Biochemist: The site on this TACK group glutaredoxin mixes glutamates and a lysine with greasy side chains, across helices, strands and loops. How does a nanobody cover the grease while accommodating the charges?

The target is: MTEEEEKPEKFILFTTPGCPHCATMKEIFKEEIEQGIIEVVDASEGKGAELADKLGIKAVPELFAVIKGELRKCEVKQEGDNIAVYCDLKKDRKEG

The starting nanobody is: EVQLVESGGGLVQAGGSLRLSCVASGIIVSGRTLAWYRQPPGNERDWVATIAVKMATYADSVKGRFTVSRDNAKNTLYLQMNSLEPEDTATYYCWDDDNLIWGQGTLVTVSS

Here is the predicted structure of the unmutated complex.
Amino acid sequence: MTEEEEKPEKFILFTTPGCPHCATMKEIFKEEIEQGIIEVVDASEGKGAELADKLGIKAVPELFAVIKGELRKCEVKQEGDNIAVYCDLKKDRKEG
Amino acid sequence: EVQLVESGGGLVQAGGSLRLSCVASGIIVSGRTLAWYRQPPGNERDWVATIAVKMATYADSVKGRFTVSRDNAKNTLYLQMNSLEPEDTATYYCWDDDNLIWGQGTLVTVSS
């Protein structure tokens, strides 16, 4: 037992007030937000702005996966009735 | 009596495709967080893909090649596997994240 691929624990959607594309994204993921699968964070103020700056976020909306406390950027693609979310989920293989 | 039953495994040549099915009974697939894992011979089980509501997420090793989906009318979870490689050889398991229940597995062997 050395290393396991880690599935995301939850997702964070960075937004700002008055952002039309952010409103569209919230509508697309309405159910996931309501169920707590996606947490919405305001990137324009407070702790959300500090986090967005540390992550190098230049534009919103942006989606990140949470894996063992780390944030990994994700991209979305429509896939039939589902939305495929491709995240930078490289295995944590530090030793080898 | 909750059961997950995988099927669709078999022998396929590299570059080929397979679709796995996981038929559920005793639970309703719709809206549930379900996943596929695989266990290569002599190794631990590895996460492959998860579907939660509409969101489908994938391990790096399979993204772009595998697609997870569900058919609520048939109470079935699917895994479409394309561009198969010998490294995809494993027993594939369906997993119910809410009830912590495994299926019995279906063997996929990819020959070169």

Structural biologist: Every structure and outcome here is computed rather than measured. Numbering runs sequentially along each chain, not by an antibody scheme. Edited residues are the binder's, and their partners the target's. Each trial is compared with the parent, the best design so far.

Biochemist: Asp97 in CDR3 forms a salt bridge with Lys7. Is Asp97→Tyr an improvement?

Structural biologist: No, a predicted regression. Tyrosine only rests against Lys7. Losing the charge pair probably outweighs new backbone hydrogen bonds elsewhere.

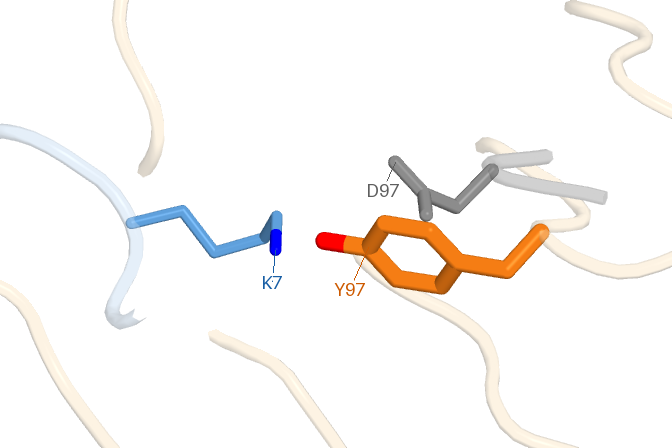
Asp97→Tyr beside Lys7, with the old side chain gray, the new orange and target residues blue. Throughout, dashed lines are the polar contacts of just the one model drawn; a bond that most other predictions lack is treated as absent in the text.

Biochemist: In CDR2, Ile51 grazes Asn82, and Val53 lies against helical Glu31 and Glu32. Would Ile51→Gly with Val53→Gly help or hurt?

Structural biologist: Hurt badly, with no reliable complex predicted. Two glycines may strip away packing and loosen the loop, though either could be responsible.

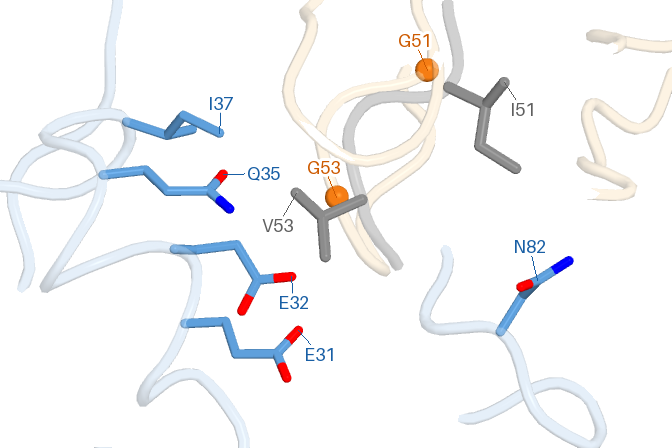
Ile51→Gly and Val53→Gly near Glu31, Glu32 and Asn82.

Biochemist: Tyr58 hydrogen-bonds to Glu79 and leans on Tyr86, while Ala59 brushes Glu5. Sort Tyr58→Trp with Ala59→Leu: stronger, weaker or unchanged?

Structural biologist: Much weaker in the prediction, which finds no convincing placement. Tryptophan lacks the hydroxyl and both residues grow, but the causes can't be separated.

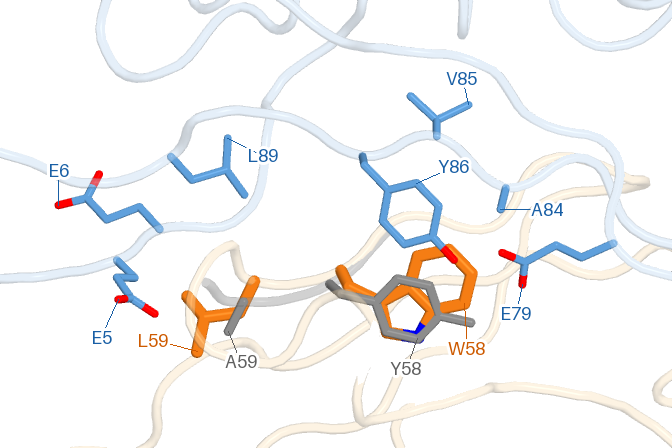
Tyr58→Trp and Ala59→Leu near Glu5, Glu79 and Tyr86.

Biochemist: Does Tyr58→Glu alone, at that contact with Glu79 and Tyr86, bind more tightly or loosely?

Structural biologist: Far more loosely, as modelled, with no dependable pose. It presumably sacrifices ring packing and puts an acid beside Glu79.

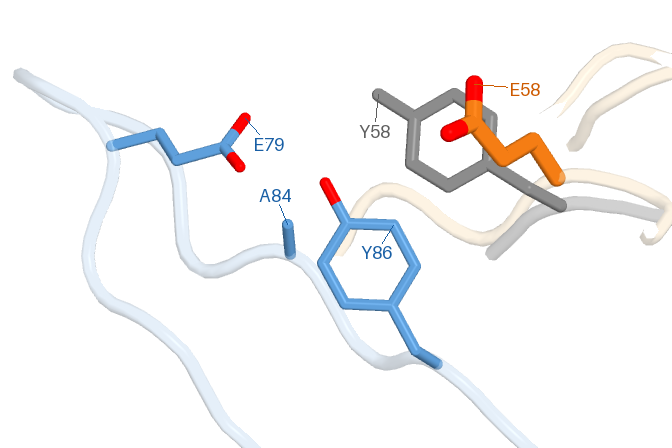
Tyr58→Glu near Glu79, Ala84 and Tyr86.

Biochemist: Thr50 in CDR2 just reaches Lys7. What should Thr50→Asn do?

Structural biologist: It is expected to diminish binding. Asparagine sits more fully against Lys7, so the contacts don't explain the loss.

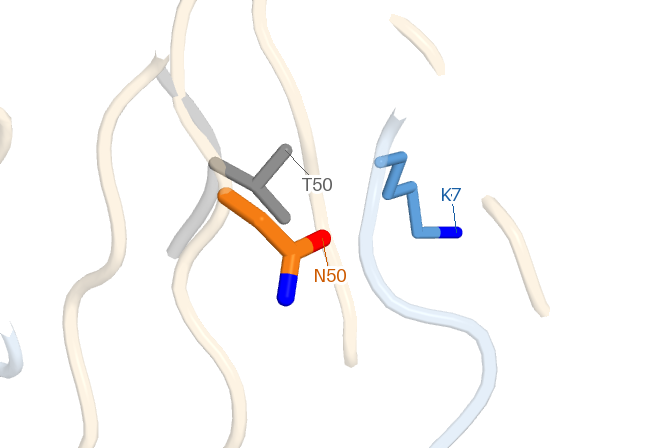
Thr50→Asn beside Lys7.

Biochemist: Back at the salt bridge to Lys7, is Asp97→Glu an improvement?

Structural biologist: Yes, a predicted improvement, and it becomes the parent. The bridge remains, and the extra methylene may let the charges meet more comfortably.

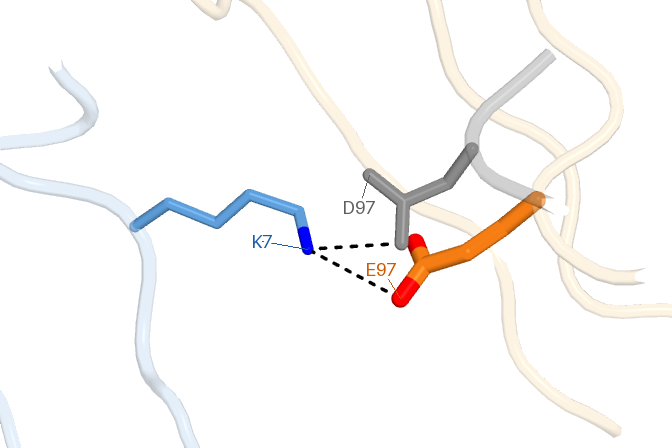
Asp97→Glu beside Lys7.

Biochemist: Ala52 in CDR2 touches Ile37. Would Ala52→Trp help or hurt?

Structural biologist: Hurt, the prediction says. Tryptophan keeps Ile37 and reaches Phe11 too, but its bulk may disturb the neighbouring binder residues.

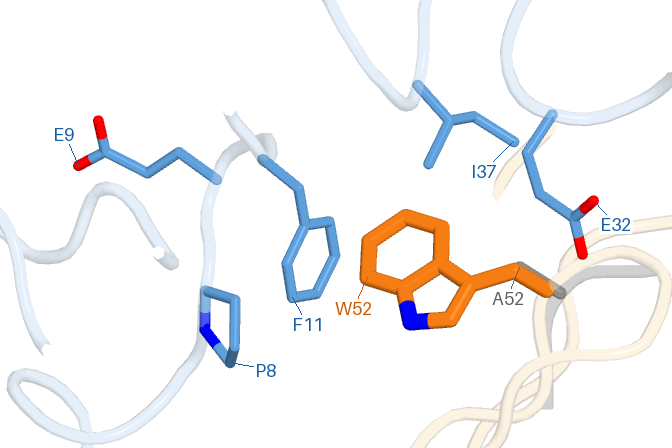
Ala52→Trp near Phe11 and Ile37.

Biochemist: Which bin for Thr50→Arg, where threonine skims Lys7?

Structural biologist: Weaker predicted binder. Arginine brings positive charge against Lys7, although the binder's Lys54 gains a salt bridge to the target's Glu31. Repulsion may contribute, but neutral asparagine also loses, suggesting that threonine's compact shape matters.

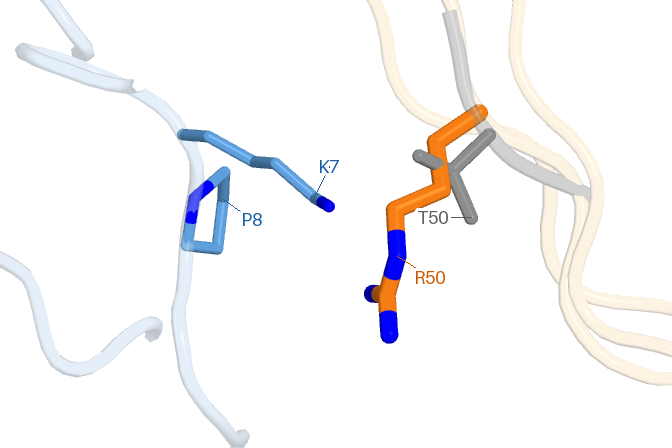
Thr50→Arg near Lys7 and Pro8.

Biochemist: Val53 meets Glu31 and Glu32, and Ala56 in CDR2 pairs its backbone with Ile83 and Val85. Tighter or looser with Val53→Arg and Ala56→Met?

Structural biologist: Much looser by prediction, with no trustworthy arrangement, though arginine looks suited to those acids. Either long side chain might disrupt the backbone pairing.

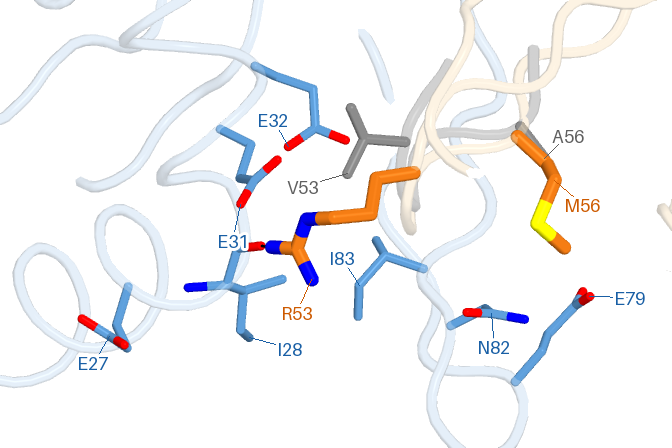
Val53→Arg and Ala56→Met near Glu31, Glu32 and Ile83.

Biochemist: Tyr58 still meets Glu79 and Tyr86. What is the expected effect of Tyr58→Lys?

Structural biologist: Sharply diminished binding is expected, and the pose is uncertain. Since both charges fare badly here, tyrosine's ring and hydroxyl probably matter more than complementing Glu79's charge.

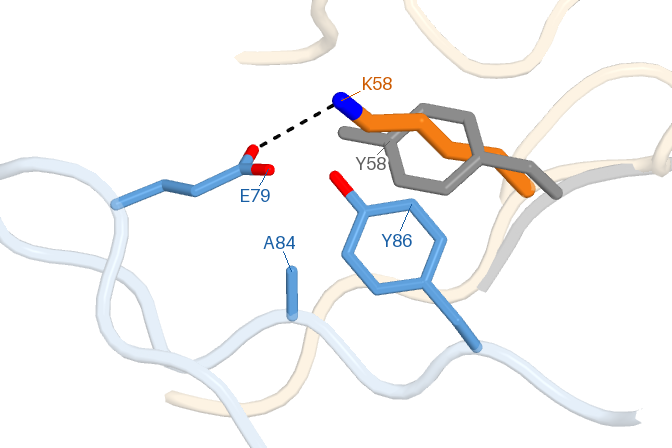
Tyr58→Lys near Glu79, Ala84 and Tyr86.

Biochemist: Met55 in CDR2 nestles among Phe11, Phe29, Glu32, Ile38 and Val85, while Thr50 grazes Lys7. Is Thr50→Ala with Met55→Asn an improvement?

Structural biologist: No, a large predicted regression, without a credible complex. A short amide should fill that greasy pocket poorly, though the alanine may share the blame.

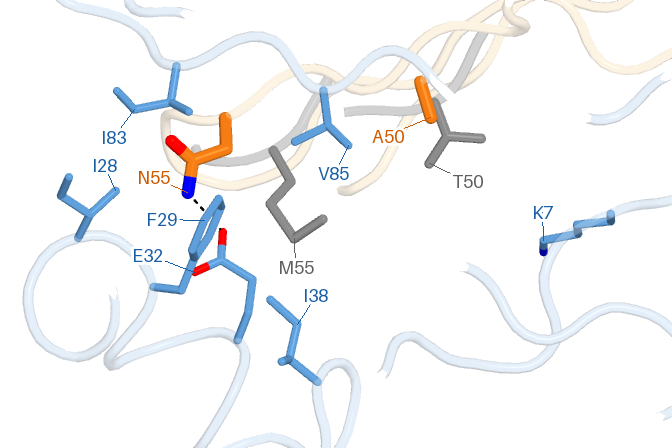
Thr50→Ala and Met55→Asn near Lys7, Phe29, Ile38 and Val85.

Biochemist: Ile51 has only its light contact with Asn82. Would Ile51→Asp help or hurt?

Structural biologist: Hurt greatly, in the model. Aspartate holds no lasting contact. Despite gains elsewhere, the binder's Val53 leaves Glu32, and its Lys54 loses a hydrogen bond to the target's Ile28 backbone. Isoleucine may brace CDR2 from within.

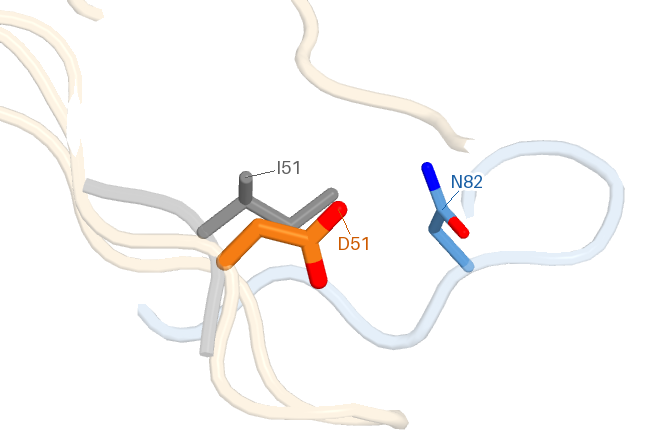
Ile51→Asp near Asn82.

Biochemist: Sort Val53→Ile, where valine lies on Glu31 and Glu32.

Structural biologist: No predicted change, so the parent stays. Isoleucine also reaches Gln35 and Ile37, but touching more residues apparently isn't enough.

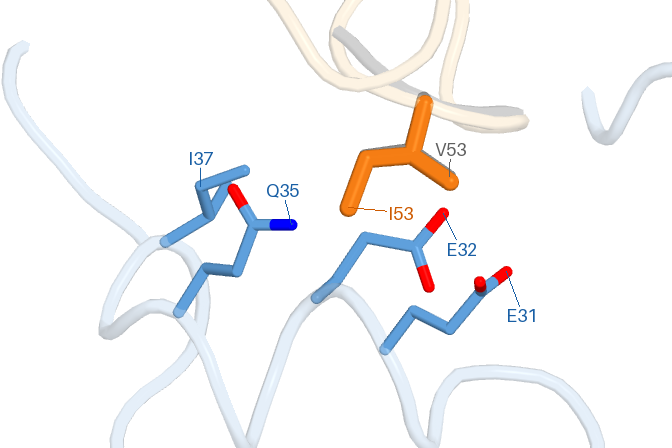
Val53→Ile near Glu31, Glu32, Gln35 and Ile37.

Biochemist: Take valine's contact with those glutamates and Ala56's backbone pairing with Ile83 and Val85. Tighter or looser with Val53→Phe and Ala56→Val?

Structural biologist: Tighter, as predicted, and both edits enter the parent. Phe53 covers Glu31, Glu32, Gln35 and Ile37. Val56 keeps the pairing and touches Asn82. The binder's Thr57 gains Pro8, and its Tyr58 adds a backbone bond to Val85. The ring may cover the helix better, or valine may favor a strand conformation; neither is isolated.

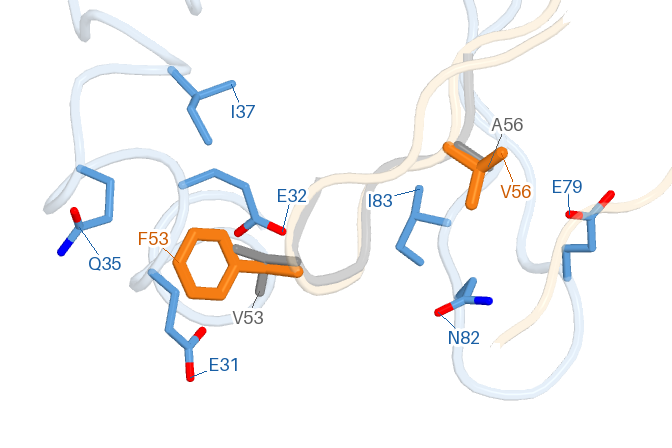
Val53→Phe and Ala56→Val near Glu32, Gln35, Ile37 and Asn82.

Biochemist: Phe53 now spans that patch, and Glu97 pairs with Lys7. What should Phe53→Leu with Glu97→Arg do?

Structural biologist: They are expected to diminish binding. Leucine keeps the same partners, but arginine has no stable contact, and the binder's Met55 and Tyr58 lose backbone bonds. The broken bridge is a plausible cause, though losing the ring may also count.

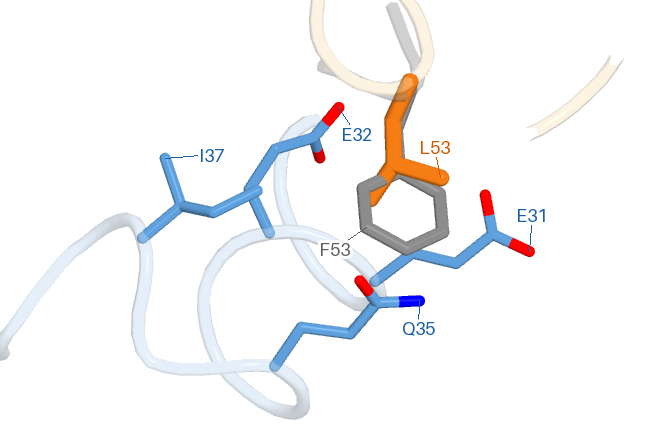
Phe53→Leu near Glu31, Glu32, Gln35 and Ile37.

Biochemist: Thr33 in CDR1 brushes Ile37. Is Thr33→Ile an improvement?

Structural biologist: No, predicted binding is neither better nor worse, and the parent stays. Isoleucine settles against Ile37, perhaps too peripherally to matter.

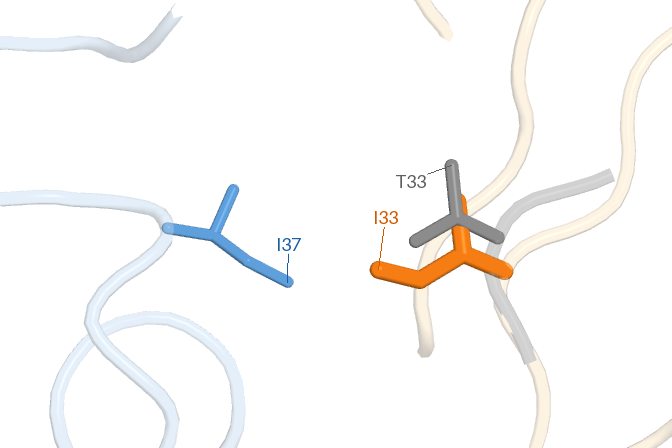
Thr33→Ile beside Ile37.

Biochemist: The binder's Gly31, in CDR1, has no consistent partner. Would Gly31→Glu help or hurt?

Structural biologist: Help, by prediction, and it joins the parent. Glutamate finds no partner either, and the binder's Tyr58 loses its backbone bond to Val85, so the contacts don't explain the gain.

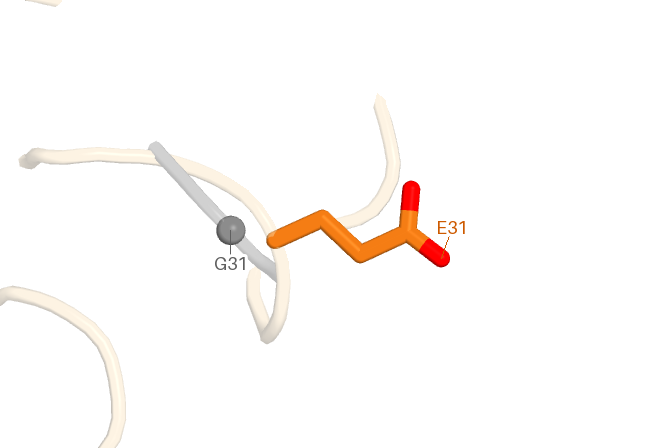
Gly31→Glu, with no target residue close enough to draw.

Biochemist: The binder's Ile28 and Arg32, also in CDR1, make no regular contact. Which bin for Ile28→Ser with Arg32→Asn?

Structural biologist: No change is predicted, and neither is kept. Both replacements also stay clear of the target, which probably explains it.

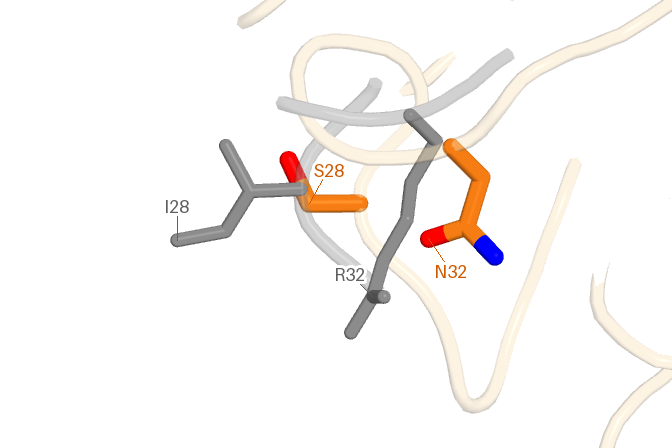
Ile28→Ser and Arg32→Asn, with no target residue close enough to draw.

Biochemist: Which design is best overall?

Structural biologist: The one carrying Gly31→Glu, Val53→Phe, Ala56→Val and Asp97→Glu. It is predicted to bind far better than the start, with a confidently modelled interface.

Its sequence is: EVQLVESGGGLVQAGGSLRLSCVASGIIVSERTLAWYRQPPGNERDWVATIAFKMVTYADSVKGRFTVSRDNAKNTLYLQMNSLEPEDTATYYCWDEDNLIWGQGTLVTVSS

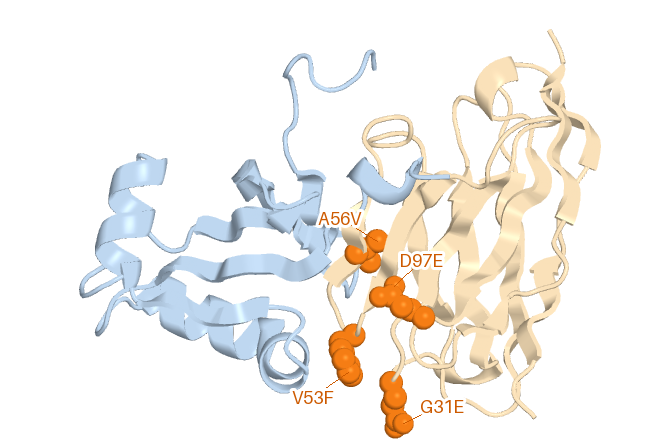
The final complex, target pale blue and binder pale orange, with side chains that differ from the start as orange spheres.

Biochemist: So what does this target want?

Structural biologist: The predictions favor an interface carried by CDR2. The binder's Lys54 and Val56 pair backbones with the target strand at Ile83 and Val85, and Lys54 bridges to the target's Glu31. Met55 fills the greasy pocket, Thr57 covers Pro8 and Phe11, and Tyr58 offers a ring and hydroxyl to Tyr86 and Glu79. Phe53 against the helix is favored together with Val56.

Around that core, framework Trp47 lies across target residues 6 to 8, and Lys7 prefers an acid at binder position 97, glutamate over aspartate. Glutamate at binder position 31 is favored for unclear reasons.

The predictions favor keeping Thr50, Ile51 and a small residue at 52, and avoiding charge at 51 or 58. Less certainly, since these come from paired edits, they disfavor glycine or arginine at 53, a short polar residue at 55 and a long one at 56.